# A nanobody against a RelE/ParE family toxin

The target is a type II toxin-antitoxin system RelE/ParE family toxin.

Target sequence: MSRCTVNFTRAALKELNKPDKPLRRRILAAITLLEENPRPDGVKKLAGDENAWRIRIEDYRVLYEIHDGKLLVVIFRAAHRREVYRGR

Starting nanobody, numbered sequentially along its chain: QVQLVETGGGLVQPGGSLRLSCTASGFSFIIRIMNWVRQAPGKGLEWLSGIIIIFGEISYADSVKGRFTISRDNAKNTLYLQMNSLQPDDTAVYFCARPKRPDEDNSLAAIAYWGQGTQVTVSS

In silico complex, binder last:
């Protein structure tokens, strides 16, 4: 079972710092599980994007790409559900 | 495989300073909580400081607050401990440590991965 590297875009890093400390820690805990399994139970592949996957943490959504050949997950959004689909 | 390698220990006079480094490999450094822990001769483990790498959220044990500074360099997968105003009772083996889970717990019981340690000796 191969372990993925988890990276972040600059935009995702800025968004992850917005929630209060308890919430952003819970979001981080969920992201960490992607290292072992990039497609956990409850994941959704987003329609209209070739490589956009989503997990939910409370009212927050984490959007990411999976690059299986590189064993790489790239987090590109981490925002409240009201904001995460804006501009899509 | 998870690997943590500490360097920078040595002999220093009271009042002196040292900077410890810990190079991490085998896991995604940015998503982890990393810790410094020490063990003085004949004593148990003492948690010193922790940092949630991605957020830069830092905590210190009261015993070292104001004298020690934890930091990191994400590009180098390296954790640091700057130790100032060292005294003889700071003599210990210093460990870089990572918990099993990325939870906020500062408990020594949560730590699953340890480096080999680096000796710091403070004496005249």
């Amino acid at each position: 079972m191969s372990r993925c590297t988890v990276n972040f875009t600059r935009a995702a890093l800025k968004e992850l710092n917005k929630p209060d400390k308890p919430l952003r820690r819970r979001i981080l805990a969920a992201i960490t599980l992607l290292e072992e399994n990039p497609r956990p139970d409850g994941v959704k592949k987003l329609a209209g994007d070739e490589n956009a996957w989503r997990i939910r943490i409370e009212d927050y959504r984490v959007l990411y790409e999976i690059h299986d050949g590189k064993l790489l997950v790239v987090i590109f959004r981490a925002a409240h559900r009201r904001e995460v689909y804006r501009g899509r | 495989q998870v690997q943590l390698v500490e360097t920078g220990g040595g002999l220093v006079q009271p009042g002196g300073s040292l900077r410890l480094s810990c190079t991490a490999s085998g896991f995604s450094f940015i998503i982890r909580i990393m810790n410094w822990v020490r063990q003085a001769p004949g004593k148990g483990l003492e948690w010193l400081s922790g940092i949630i790498i991605i957020f830069g959220e830092i905590s210190y044990a009261d015993s070292v607050k104001g004298r020690f500074t934890i930091s990191r360099d994400n590009a180098k997968n390296t954790l640091y401990l700057q130790m100032n105003s060292l005294q003889p009772d700071d003599t210990a083996v210093y460990f870089c440590a990572r918990p099993k889970r990325p939870d906020e717990d500062n408990s020594l019981a949560a730590i699953a991965y340890w480096g080999q340690g680096t000796q710091v000796t403070v004496s005249s």

Every structure and binding effect described here is computed, not measured.

## The CDR1 and CDR2 hydrophobic residues

Do I30V and I31A make the starting nanobody, our working design, a better or a worse binder?

Result: A worse one, by prediction. In CDR1, I30 rests against the target's F8, and I31 against its V6, F8, L28 and T32. Shortening both probably underfills this patch, although the variant cannot be placed reliably. Neither mutation is kept.

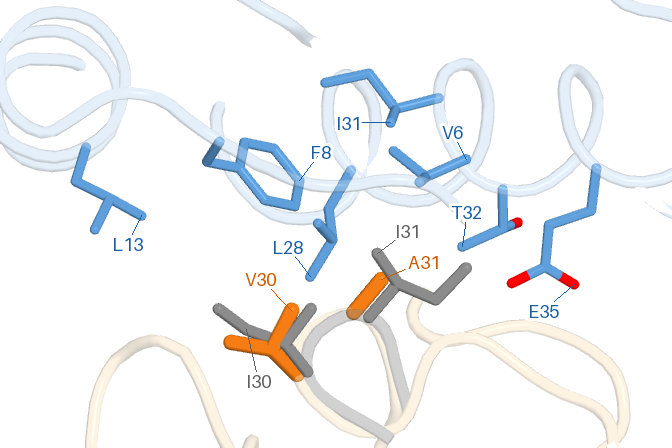
I30V and I31A near target V6, F8, L28 and T32, with old side chains gray, new ones orange and target residues blue. Here and below, any dashes link polar atoms that lie close in one sampled model; only those that persist from model to model count as bonds in the text.

Would you expect G26P with F55R to loosen the binder's hold?

Result: Yes, the predicted hold loosens greatly. F55 in CDR2 nestles among target L16, N17, R24 and L28, while G26 only grazes target R3. No dependable complex emerges. Arginine may be repelled by target R24, but proline could also distort CDR1.

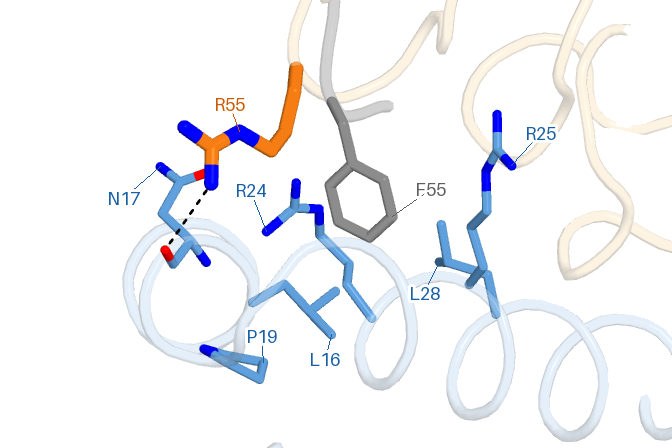
F55R near target L16, N17, R24 and L28.

Is I31L with F55M an upgrade over the working design?

Result: No, it is a large predicted downgrade. Both positions stay hydrophobic, yet the binder finds no clear placement. Shape may matter here, whether isoleucine's branching beside target F8 or the flat ring beside target L16 and R24.

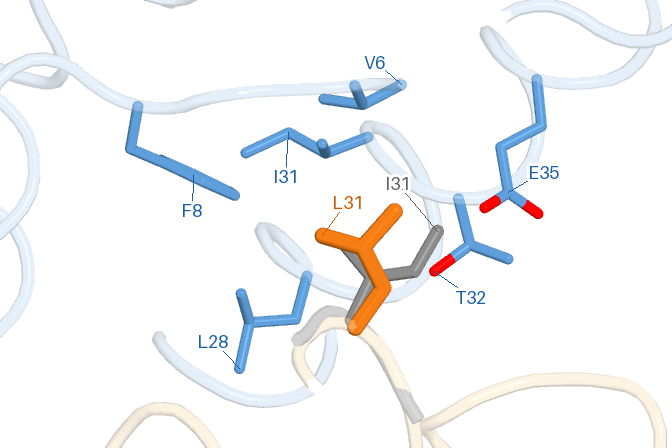
I31L near target V6, F8, L28 and T32.

How does the variant with F55E and D103V stack up against the working design?

Result: Far behind in modelled binding. D103 in CDR3 only brushes target A29, so suspicion falls on losing the F55 ring. Glutamate might pair with target R24 but would cover the nearby leucines poorly. The structure is too uncertain to confirm this.

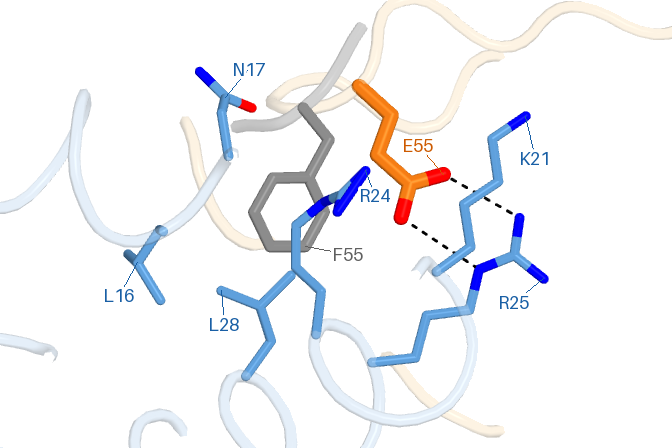
F55E near target L16, R24 and L28.

## The polar contacts and their neighbours

Would you judge the binder better or worse with E57Y and E104S?

Result: Far worse, as computed. Binder E57 lies against target K21 and forms salt bridges with R24 and R25, and binder E104 also meets R25. Removing both acids plausibly sacrifices attraction to this basic helix, and no reliable binding mode remains.

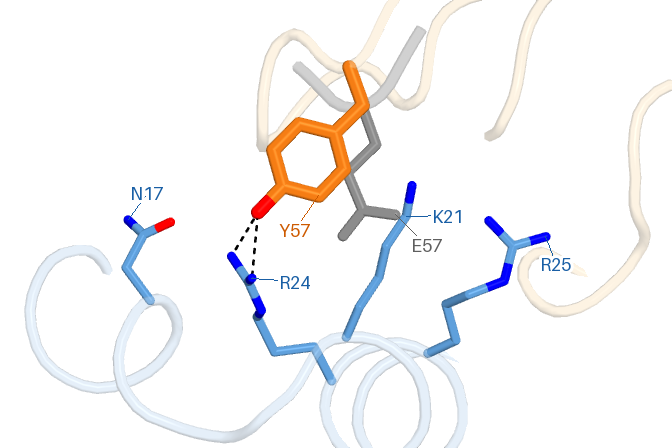
E57Y near target K21, R24 and R25.

Does S28H alone weaken the grip on the target?

Result: Yes, the predicted grip weakens sharply. Binder S28 hydrogen-bonds to the backbone of target V6, on a strand, and to target E35. The variant's placement is uncertain, but a bulky ring probably cannot fit where the small hydroxyl does.

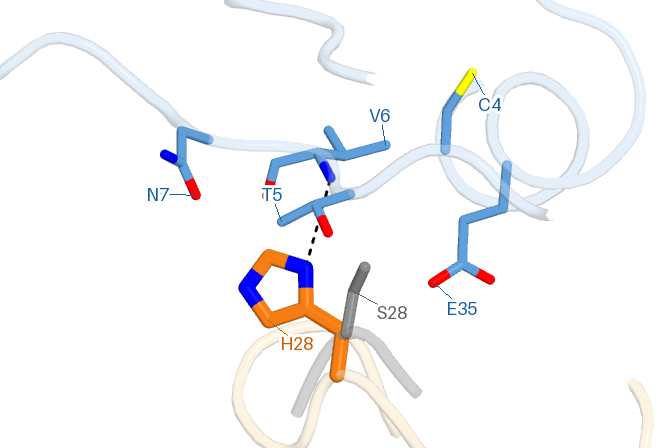
S28H near target V6 and E35.

Are F27M and I52L together an upgrade?

Result: No, a predicted downgrade. Binder position 27 skims target E35 either way. Position 52 shifts from target R25 to L28, binder D103 gains contact with R25, and binder I31 loses target V6 and L28. Leucine may be disturbing its neighbours' packing.

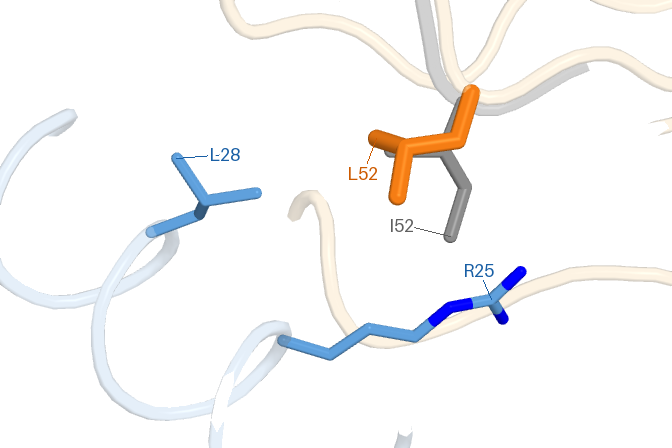
I52L near target R25 and L28.

Where does F27H with R32E stand against the working design?

Result: Roughly level in predicted binding, and neither mutation is kept. Position 27 remains peripheral. Binder R32 forms a salt bridge with target E35 but sits near the positive target R3. Glutamate removes that repulsion, loses the bridge and faces a like charge in E35, so the effects may offset one another.

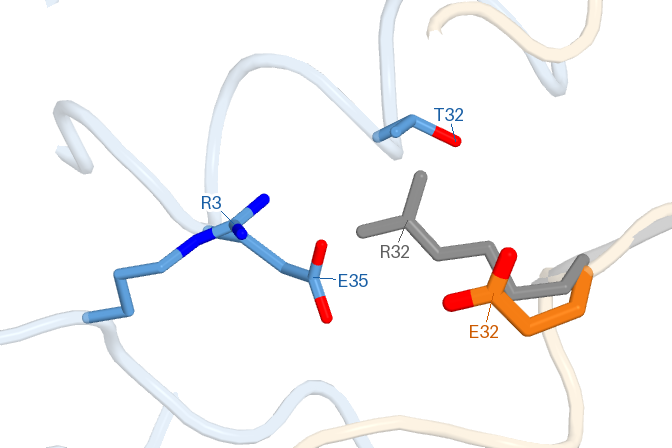
R32E near target R3, T32 and E35.

## CDR2 against the target's helices

Do R32K and F55Y make a better binder or a worse one?

Result: Worse, in the prediction. K32 preserves the bridge to target E35. Y55 hydrogen-bonds to the backbone of target R24 but gives up N17 and L28, while binder E57 loses its bridge to target R25. The new bond apparently does not repay those losses.

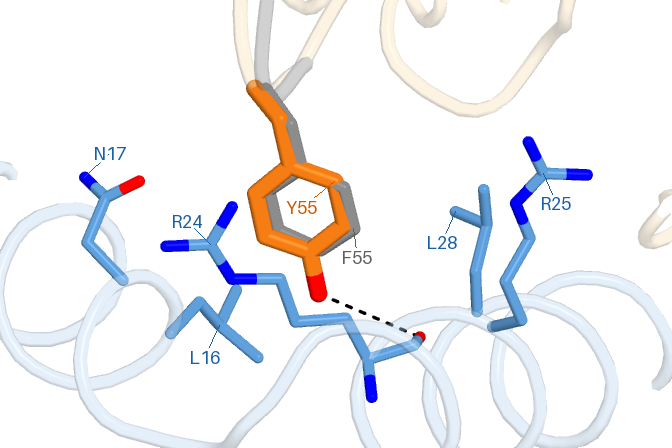
F55Y near target L16, N17, R24 and L28.

Should I52T with F55W loosen the hold?

Result: Yes, the modelled hold is much looser. Threonine offers less hydrocarbon to target R25, and tryptophan may be too large for the space between target L16, R24 and L28. Without a trustworthy structure, either could be responsible.

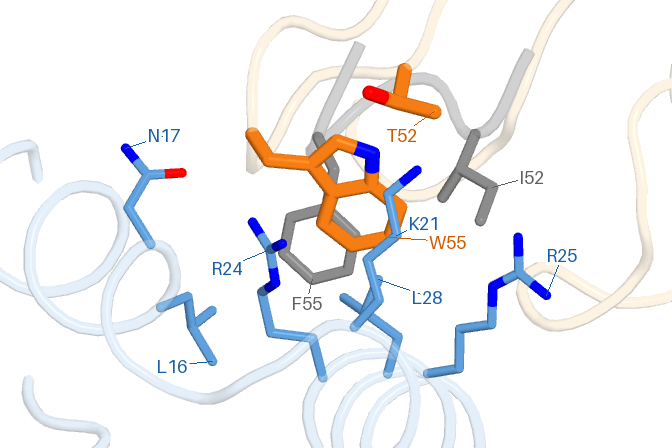
I52T and F55W near target L16, R24, R25 and L28.

Is R32Y with F55R a step up?

Result: No, it is a long step down in predicted binding, with no settled placement. Tyrosine gives up the salt bridge to target E35, while arginine again brings positive charge toward target R24. Its recurrence makes F55R suspect, though it is not isolated here.

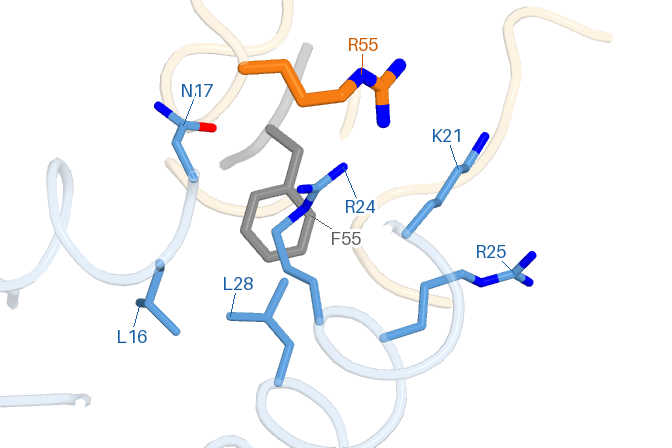
F55R near target L16, K21, R24 and L28.

How does R32D with I54M compare with the working design, still the starting sequence?

Result: Far behind, by computation. Binder I54 fits against target F8, L13 and L28, where flexible methionine may sit less snugly. Aspartate would also face the negative target E35. The new contacts cannot be determined.

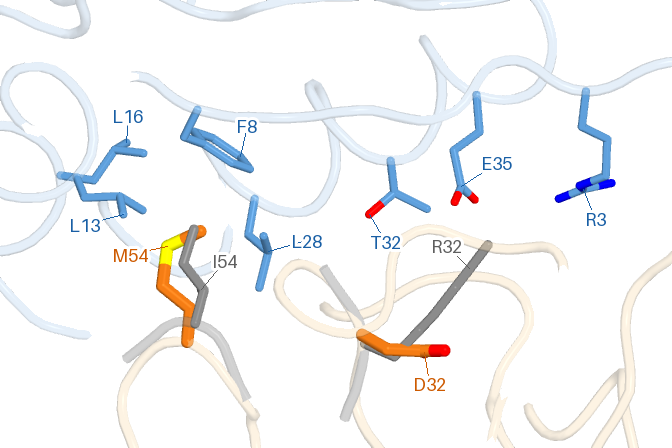
R32D and I54M near target F8, L13, L28 and E35.

## CDR1 at the target's strand, and the packing nearby

Is the binder better or worse for carrying S28T and E104V?

Result: Better, as predicted, and both mutations enter the working design. T28 keeps serine's hydrogen bonds to target V6 and E35 and adds packing against V6, which binder I31 now loses. V104 leaves target R25 and has no regular partner. Threonine's extra methyl is an appealing explanation, but either mutation could contribute.

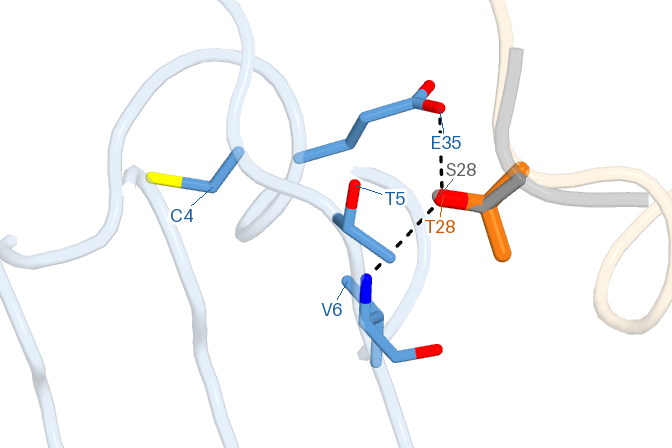
S28T near target V6 and E35.

Would you expect T28D with F55Y to slacken the hold?

Result: Yes, the computed hold slackens greatly, and the placement becomes unreliable. Aspartate would put negative charge where T28 hydrogen-bonds to target E35. Tyrosine may again unsettle the fit around target L28.

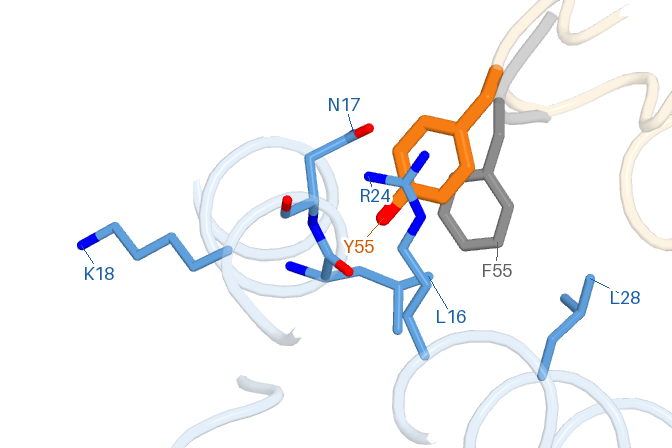
F55Y laid onto the earlier design's pose, near target L16, N17, R24 and L28.

Does F27H with I31N upgrade the working design?

Result: No, it is a modelled downgrade. H27 loses a faint contact with target E35. N31 retains target F8 and hydrogen-bonds to T32 and E35, but leaves L28. Meanwhile binder T28 loses target V6 and its backbone hydrogen bond with E35. The new polar contacts seem to come at the expense of CDR1's anchorage.

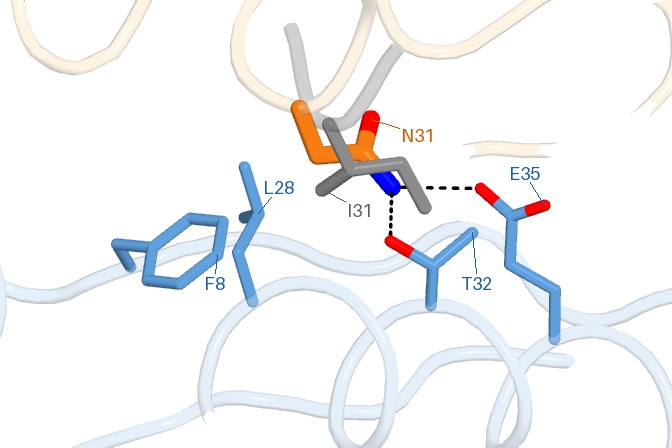
I31N near target F8, L28, T32 and E35.

How does I52L stack up on its own?

Result: Behind the working design in predicted binding, so I52 stays. Leucine keeps target R25 and reaches L28, which binder I31 again loses. Binder R32 and D103 gain contacts with target T32 and R25, respectively, apparently without compensating. Isoleucine's branching may better let CDR1 reach target L28.

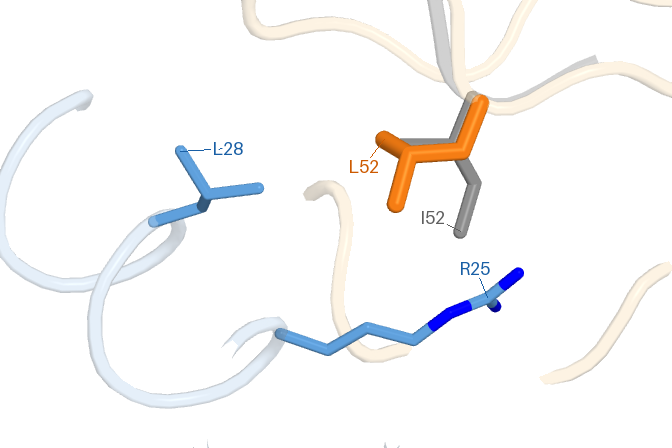
I52L near target R25 and L28.

## CDR3 and the edge of CDR1

Does P99T in CDR3 give a better or a worse binder?

Result: A better one, by prediction, and it is carried forward. Neither residue at this position consistently touches the target. Binder D103 gains target R25 while binder F55 loses target L28, which does not clearly explain the gain. Removing proline may let the loop settle differently.

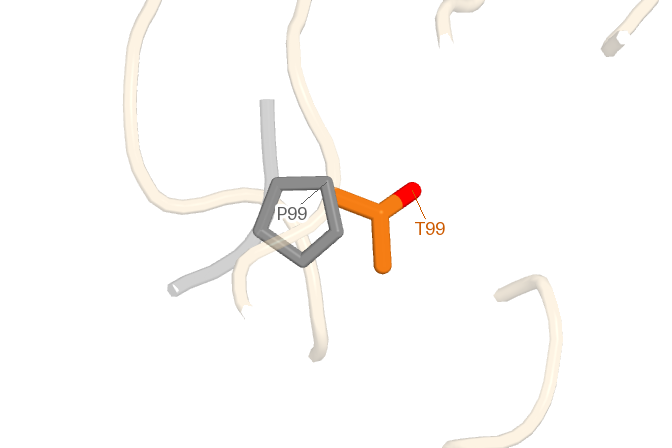
P99T, with no target residue close enough to be drawn.

Would R32Y with N106F loosen the hold?

Result: No, the predicted hold tightens, and both are kept. Y32 exchanges the salt bridge for a hydrogen bond to target E35 and lies against T32 and E35. F106 only grazes target R25. Binder I31 gains target E35, and binder F55 recovers target L28. The contacts suggest tyrosine matters more, though the pair is not separated, and that F55R drove the earlier loss with R32Y.

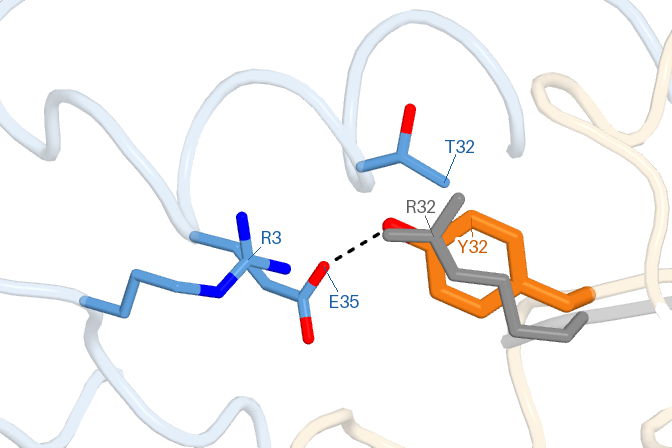
R32Y near target R3, T32 and E35.

## The whole interface

The best design carries S28T, R32Y, P99T, E104V and N106F. It is predicted to bind far better than the start, with a confidently modelled interface.

Final sequence: QVQLVETGGGLVQPGGSLRLSCTASGFTFIIYIMNWVRQAPGKGLEWLSGIIIIFGEISYADSVKGRFTISRDNAKNTLYLQMNSLQPDDTAVYFCARTKRPDVDFSLAAIAYWGQGTQVTVSS

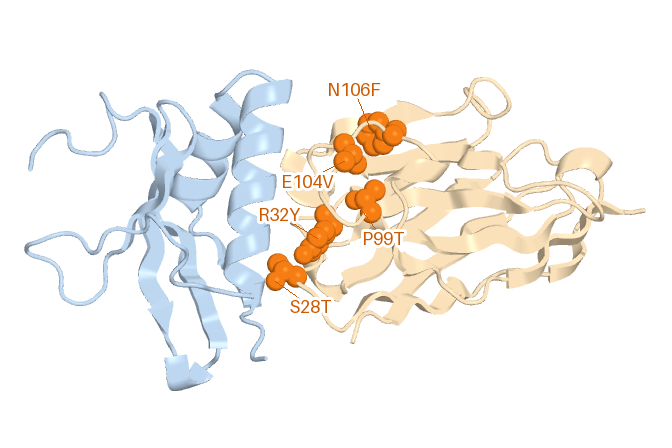
The final complex, with the target pale blue, the binder pale orange and side chains that differ from the start as orange spheres.

So what does this target want? The predictions favor a closely fitted hydrophobic centre: binder I30, I31 and I54 around target F8, F55 against target L16, R24 and L28, I52 against target R25, and P102 against target L28, A29 and T32.

Around that centre, they favor a small hydroxyl side chain at binder position 28 for target V6 and E35, and retaining E57 opposite target R24 and R25. Position 32 need not form a salt bridge, and tyrosine suits it, at least alongside F106. Threonine is preferred to proline at 99, even without direct contact.

The predictions argue against histidine at 28 and leucine at 52. Every variant replacing binder I30, I31, I54, F55 or E57 also falls behind, though always with a second mutation present. Even conservative substitutions in the hydrophobic centre deserve caution, as do new hydrogen bonds that cost existing packing.